# Interface edits in a nanobody designed against ribosomal protein bL9

The target was bL9, a protein of the large subunit of the bacterial ribosome. The site examined combined helices, strands and loops, with many acidic side chains among smaller nonpolar patches.

Target sequence: MDVILLERINKLGQMGETVKVRDGYARNFLLPQGKALRANAANKTRFETERATLEARNLERKSEAQTVAEALAGKSFIVVRSAGETGQLYGSVAARDVVEILGAEGFNIGRNQVELNTPIKTIGLHNVTLHLHAEVELQVELNVARSAEEAERQSKGESLTSADAIYGVDEDALRPEDFFDPEADGNEDDE

Starting nanobody (VHH) sequence: QVQLVESGGGLVQAGGSLRLSCGASGTDFIIIAMGWYRQASGKQRELVASITSDGSTKYADSVKGRFTISRDNAKNTVYLQMNSLKPEDTAVYYCKADLRLRNVEIKYWGQGTQVTVSS

The predicted pose of the binder on its target:
């Protein structure tokens, strides 16, 4: 089935693009949720009539995301969890926990907006990426510690595992002065 | 509010060239880095090229020697010169900018521009 997208959809296409999709996906997800229209001349005309409104709505949502990003500025979220002497958590911090932590601070972030591929399993300072809008993302810091006192010490740069101070890789040599996510293979080439 | 505006995409024959541009508009930001990612249908988004505020560049191995990233600081604009284009370069190309806005580093993405290389 060919459909006209009413918004950008990852792995499908851009707003206004006509894409071919499985009939079931269109009929059970895209069309009922108002994310697409069936591709025909009338709906192409309808999309062009509504384009300015759809673009304005996207800009409004983007502006709201920027406001949320500014409100998150400089915040570090303390997370108290049980851990062993080596810093291994007895549990983990998963995406749903991040949603709850942010919610307790007044930030209503959906679970699908949290990028956390692997649950956090150690104490320390951890960065979590929030997708506040398709065009806006922000990293927030989670300070995972065994106590609030430990969290304060970690915020001052103190290592709380017995091995880090003697044998640690120089983490400062890998500073995020890099301009892009190191998930690509390029970061090590800059050294 | 910050916007990234991409241009220069389109259809081109293999062996041809295209020049993409991406301008960052808005107020009260400092550019940390800008660059280009691409996403082919059914694939993950990948880094193509990036440039920092100090002029350091990086390229994906698949484009080294064919693509050149550059910038115009006065216009807050980054360019990607794509030469010797191959059908496998067909993708949506996204501009990405790492900006400092009111002491917060925020990553912005453009809406993307389609590049299609025909054989």
């Amino acid at each position: 089935m060919d459909v006209i997208l009413l918004e950008r959809i990852n792995k499908l296409g851009q707003m206004g693009e006509t894409v071919k999709v499985r009939d079931g996906y269109a009929r059970n997800f895209l069309l009922p949720q108002g994310k697409a229209l069936r591709a025909n001349a009338a709906n192409k005309t309808r999309f062009e009539t509504e384009r300015a409104t759809l673009e304005a709505r996207n800009l409004e949502r983007k502006s709201e995301a920027q406001t949320v990003a500014e409100a998150l500025a400089g915040k570090s979220f303390i997370v108290v969890r049980s851990a062993g002497e080596t810093g291994q958590l007895y549990g983990s911090v998963a995406a749903r926990d991040v949603v709850e932590i942010l919610g307790a601070e007044g930030f209503n972030i959906g679970r699908n907006q949290v990028e956390l591929n692997t649950p956090i399993k150690t104490i320390g300072l951890h960065n979590v990426t929030l997708h506040l809008h398709a065009e806006v993302e922000l990293q927030v810091e989670l300070n995972v510690a065994r106590s609030a006192e430990e969290a304060e010490r970690q915020s001052k740069g103190e290592s709380l595992t017995s091995a880090d101070a003697i044998y640690g890789v120089d983490e400062d040599a890998l500073r995020p002065e890099d301009f892009f996510d190191p998930e690509a293979d390029g970061n090590e080439d800059d050294e | 509010q910050v916007q990234l505006v991409e241009s220069g995409g389109g259809l081109v024959q293999a062996g041809g060239s295209l020049r993409l541009s991406c301008g960052a508009s808005g107020t009260d930001f400092i550019i940390i880095a800008m660059g280009w990612y691409r996403q082919a249908s059914g694939k993950q988004r990948e880094l193509v090229a990036s440039i920092t505020s100090d002029g350091s560049t990086k390229y994906a191995d698949s484009v080294k020697g064919r693509f050149t990233i550059s910038r115009d600081n006065a216009k807050n604009t980054v360019y990607l010169q794509m030469n010797s284009l191959k059908p496998e370069d067909t993708a949506v190309y996204y501009c990405k900018a790492d900006l400092r806005l009111r002491n917060v580093e925020i990553k912005y993405w453009g809406q993307g521009t389609q590049v299609t290389v025909s054989s």

All structures and effects were computed, and none was measured experimentally. Residues are numbered sequentially along each chain, without an antibody numbering scheme. Each round edited the parent sequence, meaning the best design up to that point, within the binder's loops CDR1, CDR2 and CDR3.

## The CDR3 loop

Round 1 introduced D98E and L101E, and predicted binding was weaker. The edits lengthened one acidic CDR3 side chain and added another in place of a leucine. Neither the starting design nor the variant could be placed reliably on the target, so no contacts explained the difference.

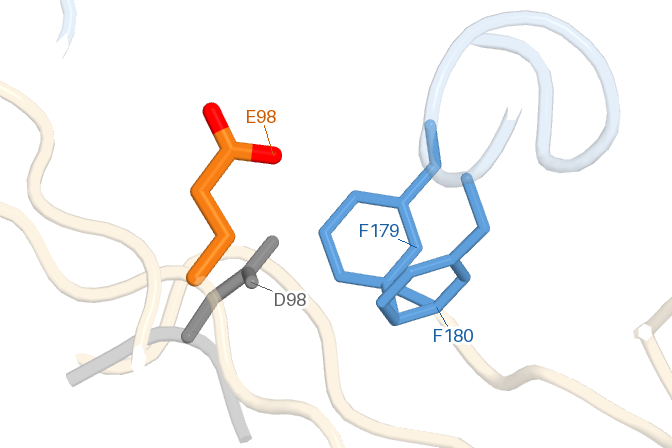
D98E is shown with target Phe179 and Phe180, with the old side chain in gray, the new one in orange and target residues in blue. Throughout, dashed lines are the polar contacts of just the one model drawn; the text counts only contacts that most of the models share.

In round 2, I51V, L101T, R102Y and E105D had a negative predicted effect. They shortened a CDR2 side chain and, in CDR3, removed a leucine and a positive charge and shortened an acid. The binding geometry remained uncertain, leaving the cause unknown.

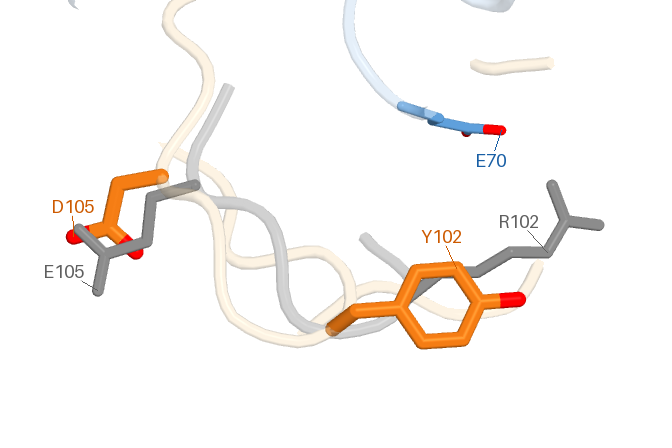
E105D and R102Y are shown with target Glu70.

Round 3 tested K107I alone, which was predicted to stabilize the complex. The nanobody now adopted a defined orientation, with binder Ile107 lying against target Glu137 and their backbones hydrogen bonded. Isoleucine favors an extended backbone, so it may have supported pairing with this target strand better than lysine, despite lysine's complementary charge. K107I was carried forward.

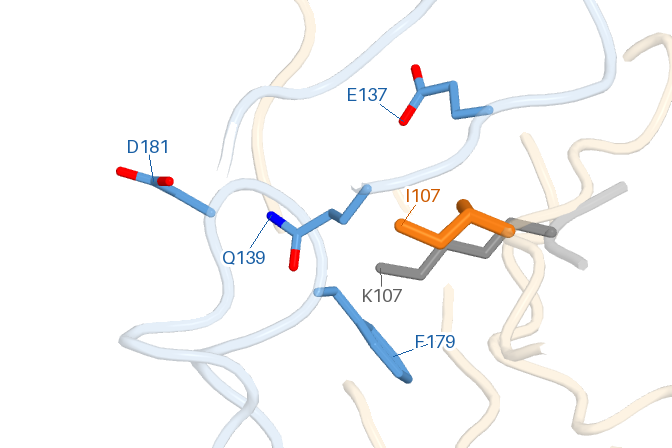
K107I is shown with target Glu137, Gln139, Phe179 and Asp181.

## CDR1, CDR2 and the flanks of CDR3

Predicted binding was much weaker with G35T and T57S in round 4. Neither binder Gly35 in CDR1 nor Thr57 in CDR2 had contacted the target consistently, yet the variant lost its defined orientation. An indirect effect on the nanobody's own structure was possible.

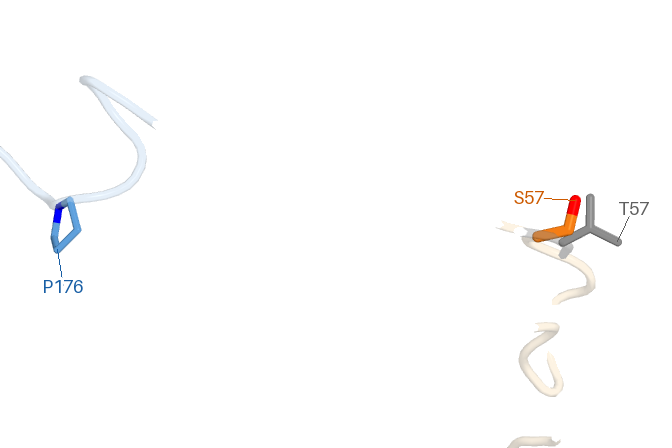
T57S is shown with target Pro176.

Round 5 combined S53V with I106W and was predicted to destabilize the complex greatly. Binder Ser53 had made no lasting contact, whereas Ile106 had rested against Ala69 in a target helix. The variant could not be positioned reliably. Tryptophan may have been too bulky beside the helix, although its effect was not isolated.

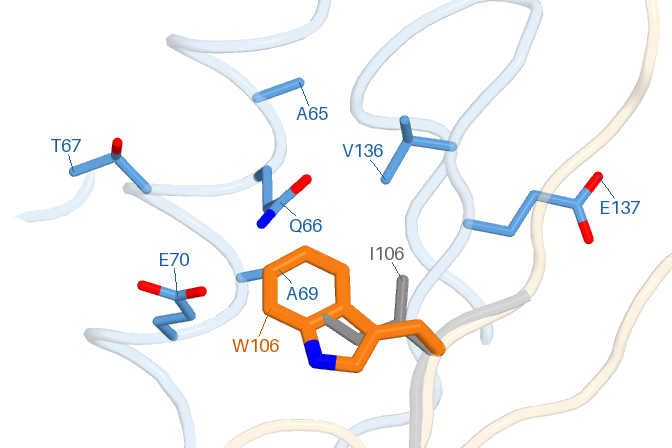
I106W, laid onto the earlier design's pose, is shown with target Gln66, Ala69, Glu70 and Val136.

In round 6, D98E and E105K gave stronger predicted binding. Binder Glu98 reached target Phe179, where the shorter aspartate had found no stable partner. Binder Glu105 had only grazed target Leu138, but Lys105 lay against target Gln139 and paired with its backbone. This extended the strand pairing, and the charge reversal may also have suited the acidic target.

As the binder shifted, its Leu101 met target Ala73, its Val104 met target Leu138, and its Gln111 backbone bonded to target Gln14. It lost the salt bridge from Arg102 to target Glu70 and the hydrogen bond from Tyr108 to target Gln66. Both edits entered the parent sequence, with their separate contributions unresolved.

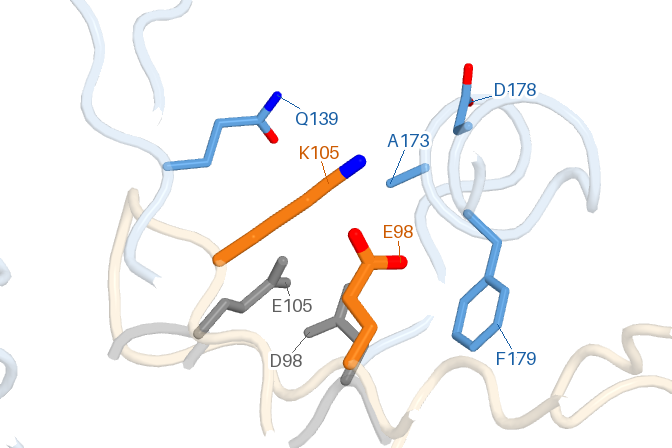
E105K and D98E are shown with target Gln139, Ala173, Asp178 and Phe179.

For G35E and E98W in round 7, the predicted effect was negative. Binder position 98 exchanged its contact with target Phe179 for one with Gln139, while position 35 stayed out of contact. In the altered orientation, binder Ala33 also left target Phe179, and binder Gln1 left target Ser63. Reduced coverage of the phenylalanine ring may have contributed.

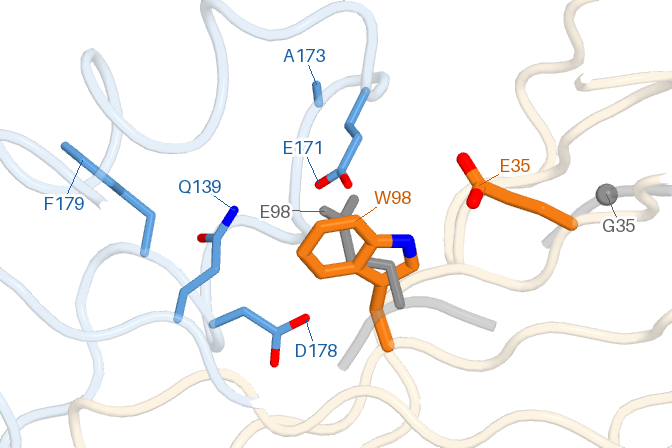
E98W and G35E are shown with target Gln139, Glu171, Asp178 and Phe179.

Round 8 made the single edit G35I, and predicted binding weakened. Like glycine, isoleucine had no persistent target contact, but the nanobody moved and its Glu98 separated from target Phe179. Together with the threonine and glutamate variants, this suggested that an added side chain here disturbed the neighboring binding surface.

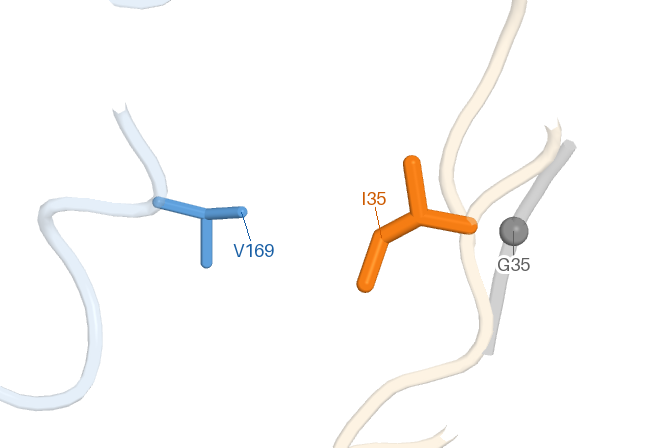
G35I is shown with target Val169, with the old binder laid onto the new pose.

The edits of round 9, S56F and N103Q, had a strongly negative predicted effect. Binder Ser56 had lacked a consistent partner, and Asn103 had only brushed target Ala73, Gly74 and Lys75. With an aromatic ring in CDR2 and a longer amide in CDR3, no dependable arrangement emerged. The sparse original contacts did not explain so large a loss.

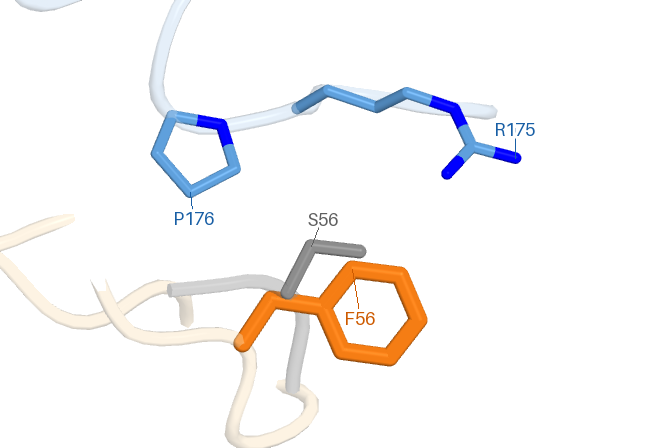
S56F is shown with target Arg175 and Pro176.

## The target strand and the surface around Phe179

Round 10 brought together S53I, K96I, A97S and I106Y, and predicted binding was far weaker. Binder Lys96 had lain against target Phe179 and hydrogen bonded to its backbone, while binder Ile106 had contacted target Leu138. Binder Ser53 and Ala97 had lightly touched target Leu174 and Phe179, respectively. The variant's placement was uncertain. Removal of the lysine amine and crowding by tyrosine were both plausible causes.

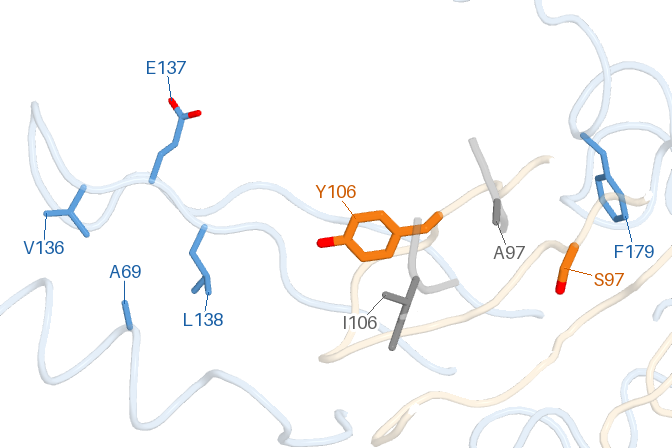
I106Y and A97S are shown with target Ala69, Val136, Leu138 and Phe179.

In round 11, I30V, I32V, K96N and I107L were predicted to destabilize the complex severely. Binder Leu107 preserved the contact and backbone pairing with target Glu137, and position 30 remained uninvolved. However, the shorter Val32 no longer reached target Leu174, and Asn96 lost the lysine's interactions with target Phe179. Binder Ala33 and Glu98 also left that ring as the nanobody moved, suggesting that strand pairing could not compensate for releasing this patch.

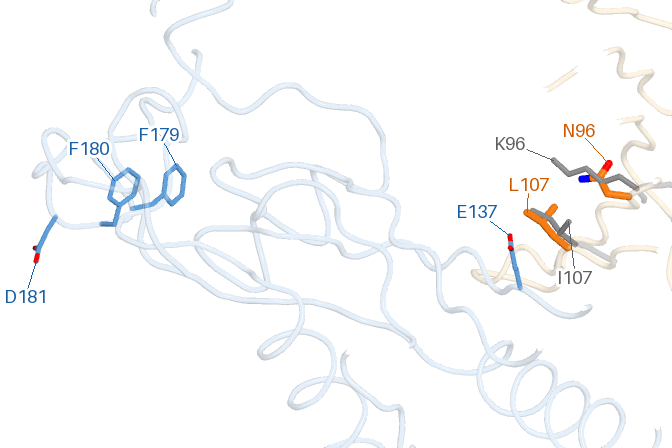
I107L and K96N are shown with target Glu137, Phe179, Phe180 and Asp181.

R102S, K105Y, I107T and Y108R made predicted binding much weaker in round 12. Binder Lys105 and Ile107 had paired with target Gln139 and Glu137, and binder Tyr108 had rested against target Gln66 and Val136. Binder Arg102 had only skimmed target Ala73 and Gly74. The variant had no well-defined orientation, perhaps because the new side chains no longer supported the paired segment.

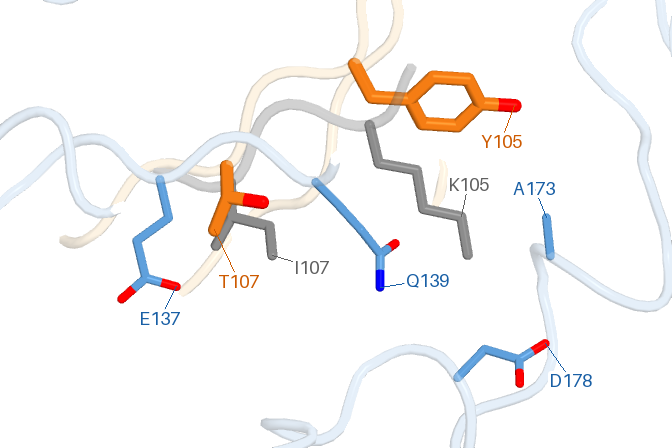
K105Y and I107T, laid onto the earlier design's pose, are shown with target Glu137, Gln139, Ala173 and Asp178.

Round 13 paired I32T with I107L, and the predicted effect was negative. Binder Leu107 again retained the interactions with target Glu137, and binder Asn103 gained a hydrogen bond to the backbone of target Lys75. The smaller, polar Thr32 kept only marginal contact with target Leu174. Lost nonpolar contact could explain the result, as could leucine's lower preference for strands.

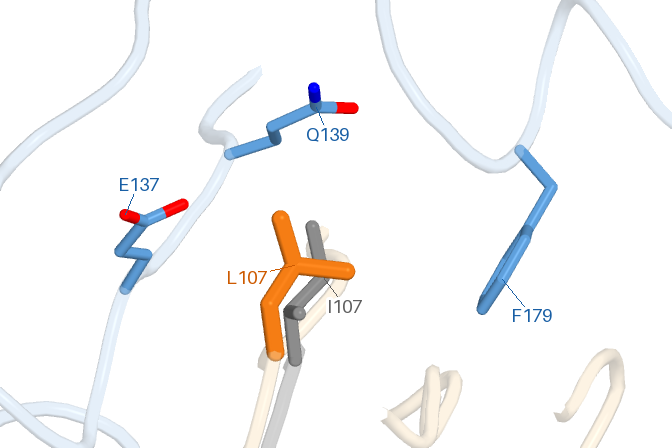
I107L is shown with target Glu137, Gln139 and Phe179.

## CDR2, the CDR3 tip and the target helices

In round 14, T52S and N103R were predicted to stabilize the complex. Binder Asn103 had brushed target Ala73, Gly74 and Lys75, whereas Arg103 lightly touched target Ser155. The nanobody shifted, and its positions 52 and 32 both lost contact with target Leu174, so that contact appeared dispensable. The direct contacts did not explain the gain, although arginine may have suited the acidic surroundings. Both edits were kept.

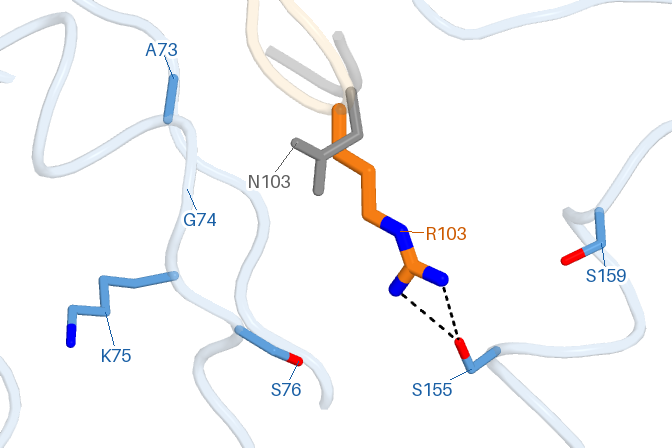
N103R is shown with target Ala73, Gly74, Lys75, Ser155 and Ser159.

Round 15 introduced S53I, D54G, R100K and V104A, with a positive predicted effect. In a shifted arrangement, binder Ile53 and Lys100 made glancing contacts with target Phe179 and Val169, respectively, where their predecessors had no lasting partners. Binder Ala104 retained target Ala73 but gave up valine's contacts with Leu138, Gln139 and Val140. Position 54 stayed out of contact. Removing an acid or reducing bulk may have helped the binder settle, and all four edits were carried forward.

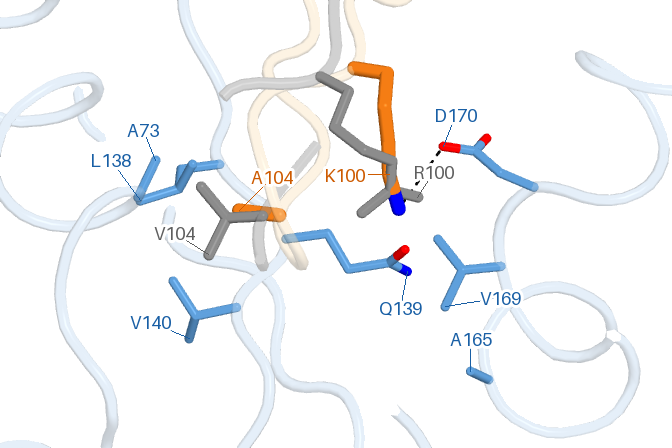
V104A and R100K are shown with target Ala73, Leu138, Gln139, Val140 and Val169.

The reversions I53S and K100R left predicted binding about the same in round 16. Binder Ser53 lost the marginal contact with target Phe179, while Arg100 lay against target Phe180 instead of grazing Val169. This suggested that the preceding gain came mainly from D54G, V104A or both. The parent sequence was retained.

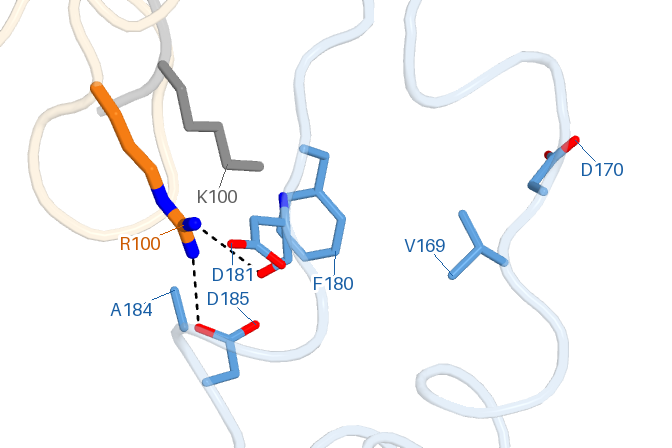
K100R is shown with target Val169, Asp170, Phe180 and Asp181.

With K58T and I106W in round 17, predicted binding was far weaker. Binder position 58 traded light contacts with target Asp189 and Glu191 for others with Pro176 and Phe180. Binder Ile106 had contacted target Ala69, and Trp106 also reached Gln66, Glu70, Val136 and Leu138.

As the nanobody moved, its Gln1 switched from target Ser63 to Gln66, and its Ala33 and Lys105 settled against target Phe179 and Gln139. However, binder Leu101 left target Ala73, and binder Arg103 lost its salt bridge to target Glu141. The larger ring may have displaced CDR3, although removing the lysine's charge could also have mattered.

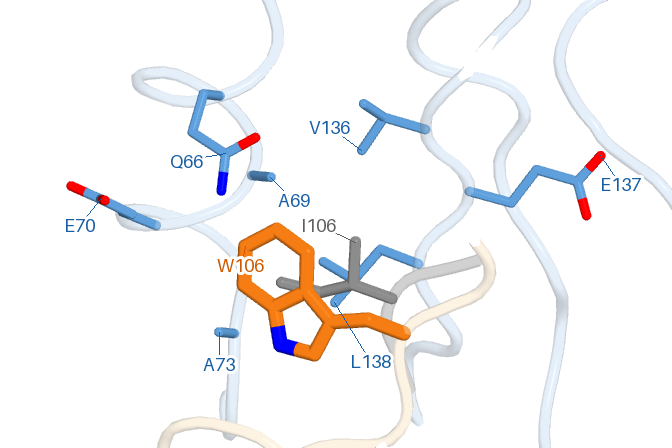
I106W is shown with target Gln66, Ala69, Glu70, Val136 and Leu138.

## The whole interface

The best design came from round 15 and carried T52S, S53I, D54G, D98E, R100K, N103R, V104A, E105K and K107I. Its predicted binding was much stronger than that of the starting design, and its interface was modelled with moderate confidence.

Final sequence: QVQLVESGGGLVQAGGSLRLSCGASGTDFIIIAMGWYRQASGKQRELVASISIGGSTKYADSVKGRFTISRDNAKNTVYLQMNSLKPEDTAVYYCKAELKLRRAKIIYWGQGTQVTVSS

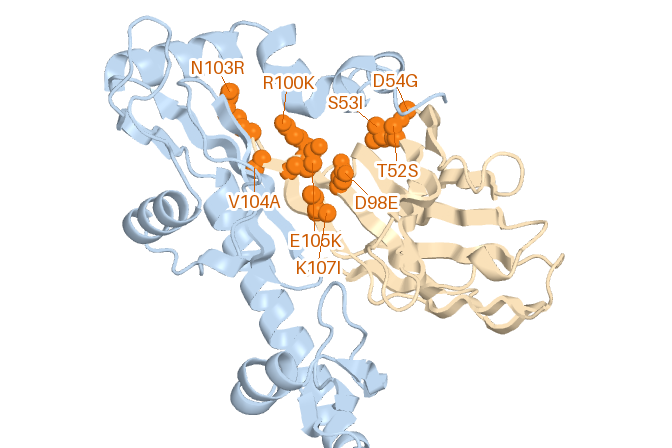
The final complex is shown with the target in pale blue, the binder in pale orange and side chains that differ from the start as orange spheres.

The predictions favored an extended binder segment in which Lys105, Ile107 and framework Trp109 paired their backbones with target Gln139, Glu137 and Glu135. Isoleucine at 107 was the only gain traced to a single edit. Alongside the pairing, aliphatic binder residues Leu101, Ala104 and Ile106 covered the target helix around Ala69 and Ala73, and aromatic Tyr108 met target Gln66 and Val136.

A long, positive side chain appeared to suit binder position 103, where arginine formed salt bridges with target Glu141 and Glu158. The framework also contributed: binder Gln1 and Val2 engaged the target helix from Leu59 to Gln66, and Tyr94, Gly110 and Gln111 engaged target Arg8 or Gln14. Binder Arg45 remained near target Arg8, a possible source of repulsion.

The predictions favored keeping glycine at binder position 35. They also disfavored variants with aromatic residues at 106 or replacements of Lys96, although those edits always came with others. Overall, they favored backbone pairing with the target strand, positive charge toward its glutamates, and compact nonpolar side chains against the alanines of its helix.